The binder covers a surface of a bacterial HD domain-containing protein that combines an exposed loop with neighbouring helices. The loop offers both polar and hydrophobic side chains, while the helices present arginine, leucine and tyrosine.

Target sequence: MITKKLIQAIKEQYALNWYGIHGIRHWGRVYANGLRLAEGTGAKVSVVKMFSIFHDSRRLNDGSDEAHGPRGAKLAEEFRGKYFELPDDEFELLIIACNQHTVLQIHTDITIQTCFDADRLDLARVGTMPDPRYLCTDLAKNSDIIAWANERSLSDYSPAIVTLWNQ

Starting binder, a nanobody: QVQLQESGGGSVQAGGSLRLSCVASGSISSTAIMDWYRQAPGKQRELVAGINALGTPNYGDFVKGRFTISRDNAKNTVYLQMDSLKPEDTAVYYCAAIKFRDYQWEPLYWGHGTQVTVSS

Computed backbone of the complex, before any changes:
């Protein structure tokens, strides 16, 4: 469960512009993308939700930042038990997804694949169009899904959940 | 360093078949996307087929079901089975390894190529 306390704790240590290209609106779109994909993939929704707020939470710049995935996973480890709870099996999936989202094209686990695709569907914000050959799930490769995600990414659309997080 | 070594090229009559192999040295084949490209004289290099770490293939439009890509991760080898060959398939065929990095999909490693010649 994503609480105001959890979001505030992430914000207090976040190094970049909260509303920047890798910040809270991006996380909101990843959250929305992931939930839409999970309806069809059967991914574990709790993992998808937590991935959205942790995957970029430890970025140090908006360019090449090779180790931000592992740093985000480490933040999730530090915050577990203090700001959120997950069963061990779900937490392991979250850690893998965060660790590997920028260096592994595809994982065997559908929840991890759904997390990767949720993020990759928002690539248009940085000038890179999502490419179906590099997406994982069949649902994410659907042109209607890609078009829907691209429109939101290109306009810097802020999903309603972000308003709730910023309270 | 990673090195890619192609083999299996040669000359064949139109309608014939060839099987190309690409052996990777080093530790990249289990996580990398592996591609076959081709380049005919005077033309740009073009994607023929690719295969991800889980064995999911993709093909260039001109393939039209005639070619099949596969991989054997235990042998660090990628194969391209080419059937129903046409003279327009004459080219140097290159194996390439793509590492997912910063959402860039350009090959990081290339083989030196193997010639395929299809006579009418």
């Amino acid at each position: 469960m994503i609480t105001k306390k959890l979001i505030q704790a992430i914000k207090e240590q976040y190094a970049l512009n909260w509303y920047g290209i890798h910040g809270i609106r991006h996380w909101g779109r990843v959250y929305a993308n992931g939930l839409r994909l999970a309806e069809g993939t059967g991914a574990k929704v709790s993992v998808v939700k937590m991935f959205s707020i942790f995957h970029d939470s430890r970025r140090l710049n908006d360019g090449s930042d090779e180790a931000h995935g592992p740093r985000g996973a480490k933040l999730a480890e530090e915050f577990r038990g203090k700001y959120f709870e997950l069963p061990d099996d779900e937490f392991e999936l979250l850690i893998i997804a965060c660790n590997q989202h920028t260096v592994l094209q595809i994982h065997t686990d559908i929840t991890i694949q759904t997390c990767f695709d949720a993020d990759r569907l928002d690539l248009a914000r940085v000038g890179t169009m999502p490419d179906p050959r590099y997406l994982c799930t069949d649902l994410a490769k659907n042109s209607d899904i890609i078009a829907w995600a691209n429109e939101r990414s290109l306009s810097d659309y802020s999903p309603a959940i972000v308003t709730l997080w910023n309270q | 360093q990673v090195q890619l070594q192609e083999s299996g090229g040669g000359s064949v009559q139109a309608g014939g078949s060839l099987r190309l192999s690409c052996v990777a040295s080093g530790s990249i084949s289990s996580t990398a996307i592996m591609d076959w490209y081709r380049q005919a004289p005077g033309k740009q290099r073009e994607l023929v087929a690719g295969i991800n770490a889980l064995g999911t293939p993709n093909y260039g439009d001109f393939v039209k079901g005639r070619f099949t890509i596969s991989r054997d991760n235990a042998k660090n080898t990628v194969y391209l089975q080419m059937d129903s060959l046409k003279p327009e398939d004459t080219a140097v065929y290159y194996c390439a390894a793509i590492k997912f990095r910063d959402y860039q999909w350009e090959p990081l490693y290339w083989g030196h190529g193997t010639q395929v010649t299809v006579s009418s």

Residues are numbered sequentially along each chain, not by an antibody scheme. At the start, binder F100 lies along target residues 102 to 105, binder I33 and W105 meet target Y134, and binder D35 forms a salt bridge with target R133. All structures here are predicted, and every effect comes from comparing computed interfaces rather than from measurement.

## Variant 1: T31I and W105G

Binder T31, in CDR1, grazes target L104, and binder W105, in CDR3, rests on target Y134. Introducing both swaps sharply decreases predicted affinity. No reliable pose emerges. Losing the large tryptophan ring is a plausible cause, though the swaps are not tested separately.

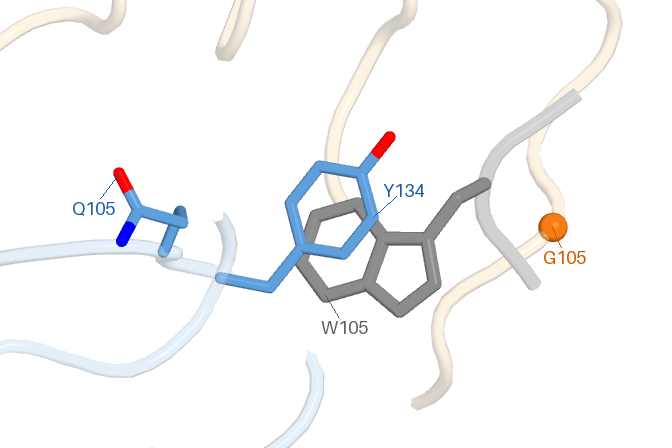
W105G on the earlier design's pose, near target Q105 and Y134, with the old side chain gray, the new one orange and target residues blue. Here and below, any dashes link polar atoms that lie close in one sampled model; the text counts only contacts that most of the models share.

## Variant 2: W105F and P107T

Binder W105 contacts target Y134, while binder P107 has no lasting partner. Predicted binding deteriorates after these swaps. The phenylalanine reaches target R133 and Y134, but binder I33 loses Y134, and the threonine finds no partner. Either a smaller ring or a loop loosened by losing proline could be responsible.

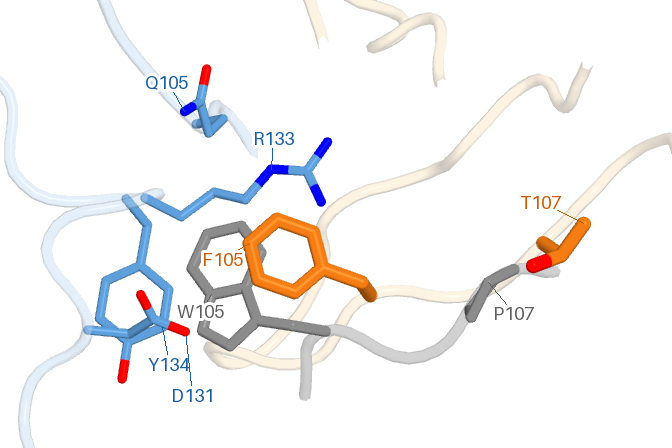
W105F and P107T, with target Q105, D131, R133 and Y134.

## Variant 3: S29F and N58D

Binder S29 makes no steady contact, and binder N58, in CDR2, lies against target R133. The pair is predicted to strengthen binding and becomes the running best. D58 adds a salt bridge to that arginine, while F29 stays clear of the target. A second acid beside the positive charge is the likelier explanation, although neither swap is isolated.

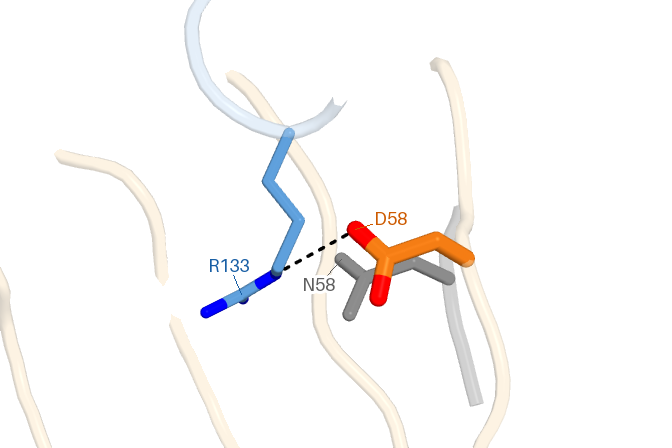
N58D beside target R133.

## Variant 4: G50N and N52V

In CDR2, binder G50 skims target R133, and binder N52 now only brushes target Q105 and I106. In the model, these swaps appear to impair binding severely. The complex has no dependable pose, so contacts cannot show which swap is responsible.

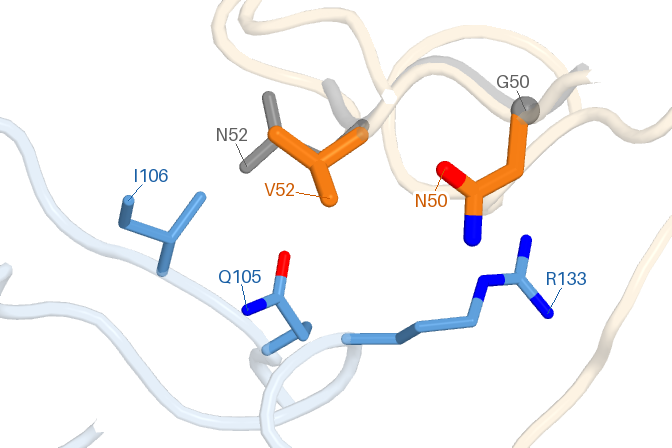
N52V and G50N on the earlier design's pose, with target Q105, I106 and R133.

## Variant 5: A53I

Binder A53 has no consistent contact. Introducing isoleucine leaves predicted affinity essentially unchanged, and the swap is not kept. I53 reaches target I106, but binder F100 loses target L104, so one hydrophobic contact may simply offset another.

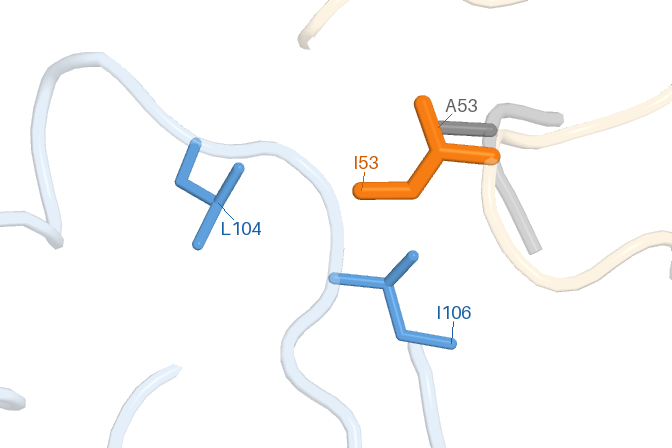
A53I with target L104 and I106.

## Variant 6: G50T

Binder G50 sits at the edge of target R133. Modelled binding deteriorates after the swap to threonine. T50 presses against the arginine, and binder D58 loses its salt bridge there. The added side chain probably takes up room that the charged pair needs.

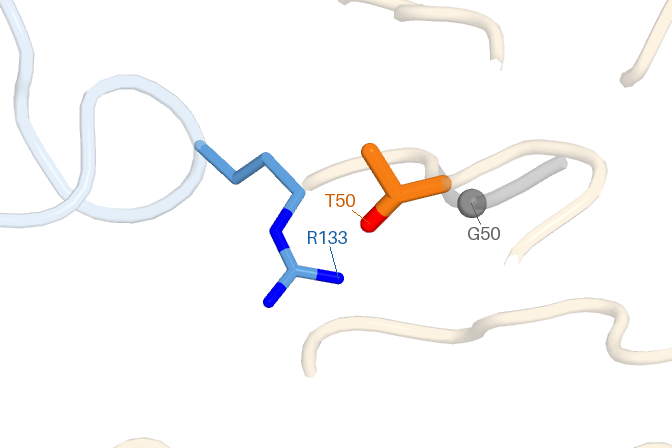
G50T beside target R133.

## Variant 7: Q104D

Binder Q104, in CDR3, has no steady partner. The swap is predicted to leave binding about the same and is set aside. The aspartate also engages nothing, suggesting that an acid helps little without a positive charge in reach.

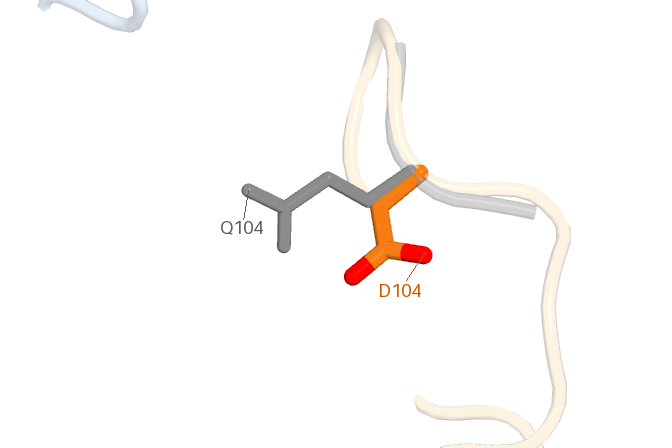
Q104D, with no target residue close enough to draw.

## Variant 8: I33N and D58W

Binder I33 lies against target Q105 and Y134, and binder D58 pairs with target R133. Computationally, these swaps appear to impair binding greatly. N33 makes only glancing contacts, W58 lies on target P132 and R133 without a salt bridge, and binder W105 loses a backbone hydrogen bond to target Y134. Both the lost hydrophobic contact and the lost charge probably matter.

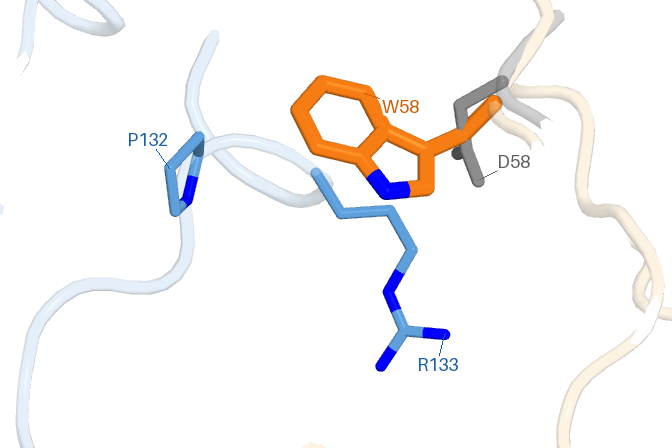
D58W with target P132 and R133.

## Variant 9: N52Y and D102Q

Binder N52 brushes target Q105 and I106, and binder D102 grazes target T102. Introducing the two larger residues greatly decreases predicted affinity. No trustworthy pose remains. Crowding is conceivable, but the light original contacts do not explain the loss.

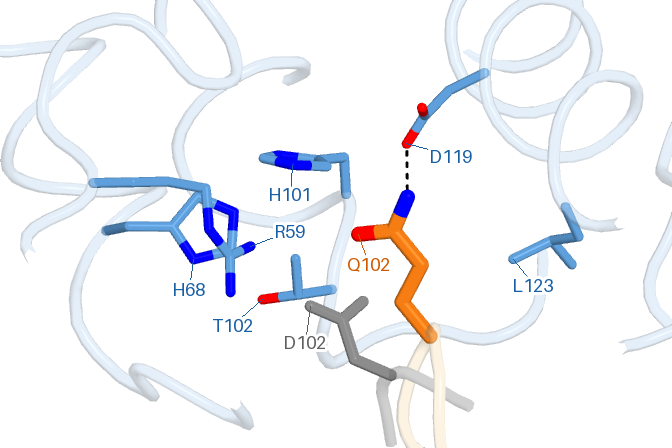
D102Q with target R59, H68, H101, T102, D119 and L123.

## Variant 10: L54M and W105L

Binder L54 contacts target I106 and T108. In the running best, binder W105 spans target L123, T128 and Y134. Predicted binding deteriorates after the swaps. M54 keeps both partners, but L105 reaches only target R133 and Y134, and binder I33 and I98 both lose Y134. This suggests that leucine is too small to replace the ring, although methionine may contribute.

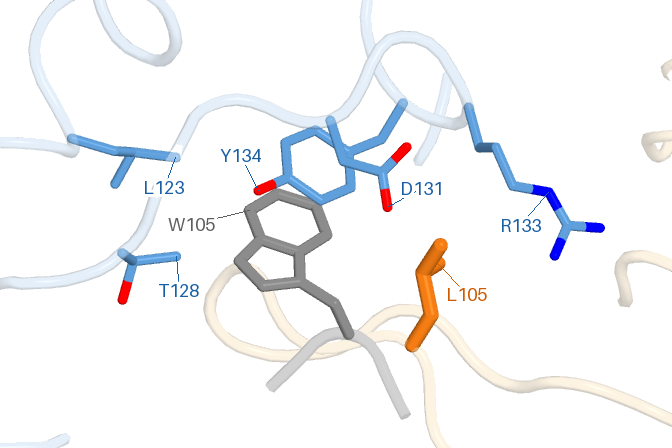
W105L with target L123, T128, D131, R133 and Y134.

## Variant 11: L54Y and I98M

Binder L54 rests on target I106 and T108, and binder I98 on target Y134. The pair is predicted to weaken binding drastically, and no convincing pose is found. These sites may prefer compact, branched side chains, but the two effects cannot be separated.

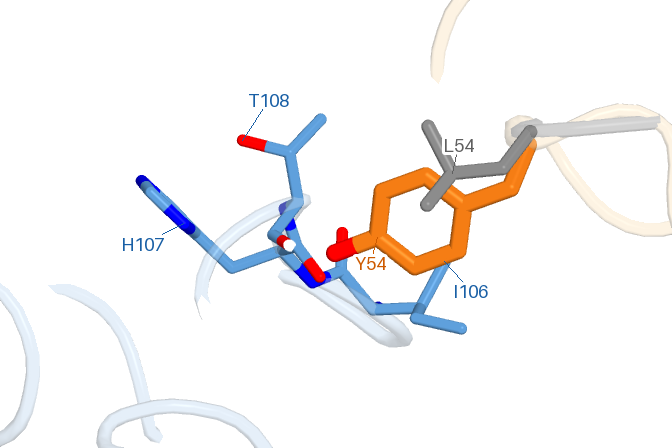
L54Y on the earlier design's pose, with target I106, H107 and T108.

## Variant 12: E106R

Binder E106, in CDR3, makes no lasting contact. In the model, reversing its charge appears to improve binding, giving a new running best. R106 has no steady partner either, but the pose shifts. Binder T31 gains a backbone-to-backbone hydrogen bond with target Q105, binder N52 settles on target I106, and binder Y103 reaches target H22, while binder F100 leaves target residues 103 to 105. The effect seems indirect, perhaps through loop shape or overall charge.

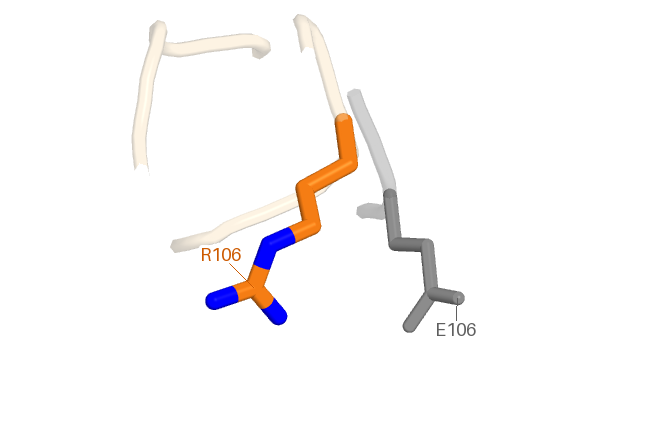
E106R, with no target residue near enough to show.

## Variant 13: N52S and F100W

Binder N52 contacts target I106, and binder F100 sits against target T102 and L123. Introducing these swaps steeply decreases predicted affinity. W100 keeps the same partners, but S52 only skims the target loop, and the backbone bond from binder T31 to target Q105 disappears. A shorter serine, a bulkier ring or both may unseat the binder.

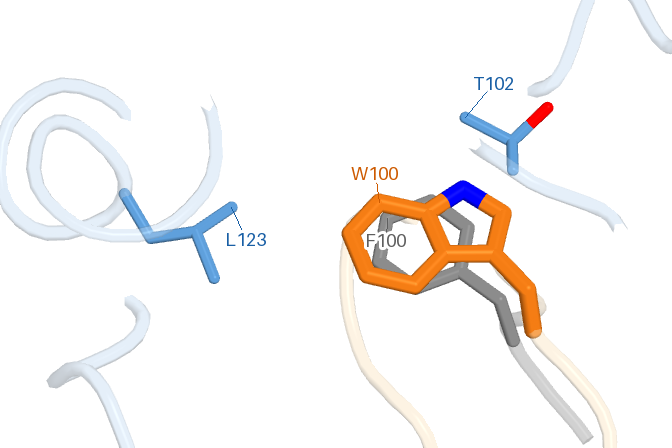
F100W with target T102 and L123.

## Variant 14: D35E and W105Q

Binder D35 pairs with target R133, and binder W105 now touches target T102, Q105, R120 and Y134. Modelled binding deteriorates badly after the swaps, and the pose moves. E35 keeps its salt bridge, and the new glutamine hydrogen-bonds to the backbone of target M129 and D131. However, binder D58 loses its salt bridge and binder T31 its backbone bond. Polar contacts may be a poor substitute for the broad ring, and the longer acid may also disturb the fit.

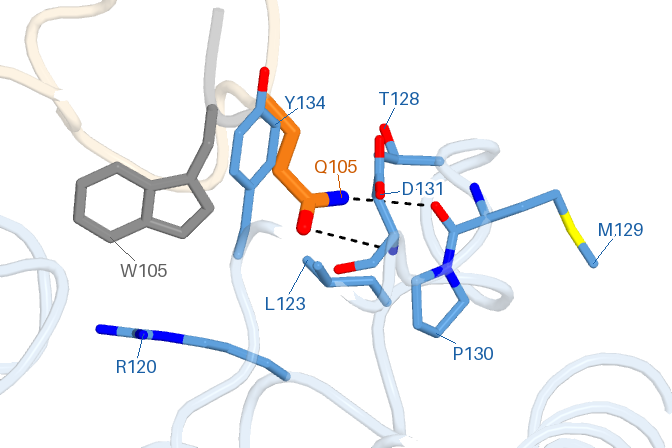
W105Q with target R120, L123, T128, M129, P130, D131 and Y134.

## Variant 15: G50L

Binder G50 still lies just within reach of target R133. Leucine here is predicted to weaken binding greatly. L50 contacts the arginine, but binder D58 loses its salt bridge and binder T31 its backbone bond. As with threonine, a side chain here seems to obstruct more than it adds.

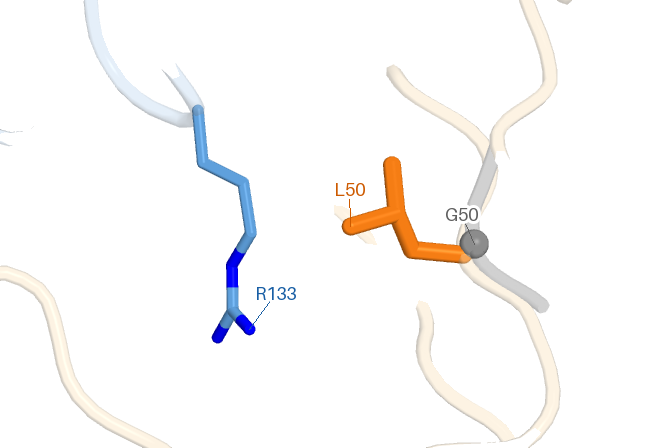
G50L beside target R133.

## Variant 16: T31I and A53I

Binder T31 touches target L104 and bonds to the backbone of target Q105, while binder A53 grazes target I106. Together the swaps appear to improve computed binding, and they are kept. I31 retains both contacts and adds target V103, and I53 lies against target I106. Better coverage of this hydrophobic loop is the likely reason. A53I alone was neutral before the pose shifted, so neither swap can take sole credit.

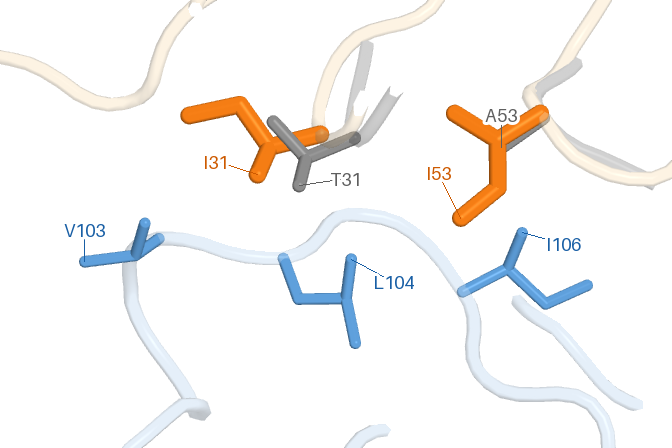
T31I and A53I with target V103, L104 and I106.

## The resulting design

The best design overall is variant 16, carrying S29F, T31I, A53I, N58D and E106R. Its interface is confidently modelled, and its predicted binding is far better than that of the starting nanobody.

Final sequence: QVQLQESGGGSVQAGGSLRLSCVASGSIFSIAIMDWYRQAPGKQRELVAGINILGTPDYGDFVKGRFTISRDNAKNTVYLQMDSLKPEDTAVYYCAAIKFRDYQWRPLYWGHGTQVTVSS

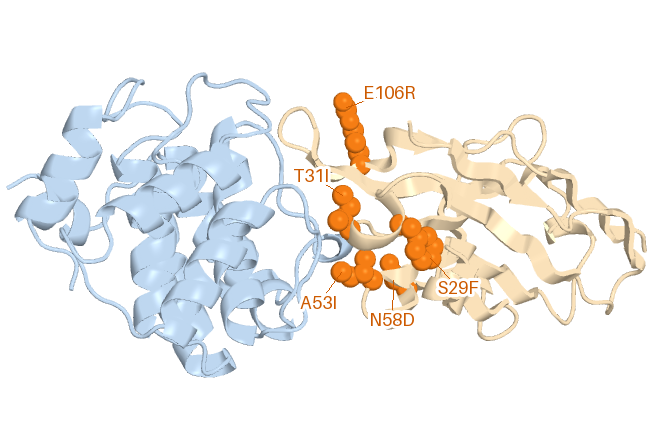
The final complex, with the target pale blue, the binder pale orange and the changed side chains as orange spheres.

## What this target wants

At target R133, the predictions favor aspartates at binder positions 35 and 58, with glycine at 50 to leave room. Around target Y134, they favor isoleucines at binder 33 and 98 and tryptophan at 105. Every variant replacing that tryptophan fares worse, though each includes a second swap.

Along target V103 to T108, the models favor branched hydrophobic residues at binder 31, 53 and 54, asparagine at 52, and a backbone hydrogen bond from 31 to target Q105. Binder F100 covers target T102 and L123, and binder Y103 reaches target H22 and V126. Arginine is preferred over glutamate at binder 106, despite making no steady contact.

The predictions argue against filling binder position 50, shrinking 105, or accepting a new contact at the cost of a salt bridge to target R133.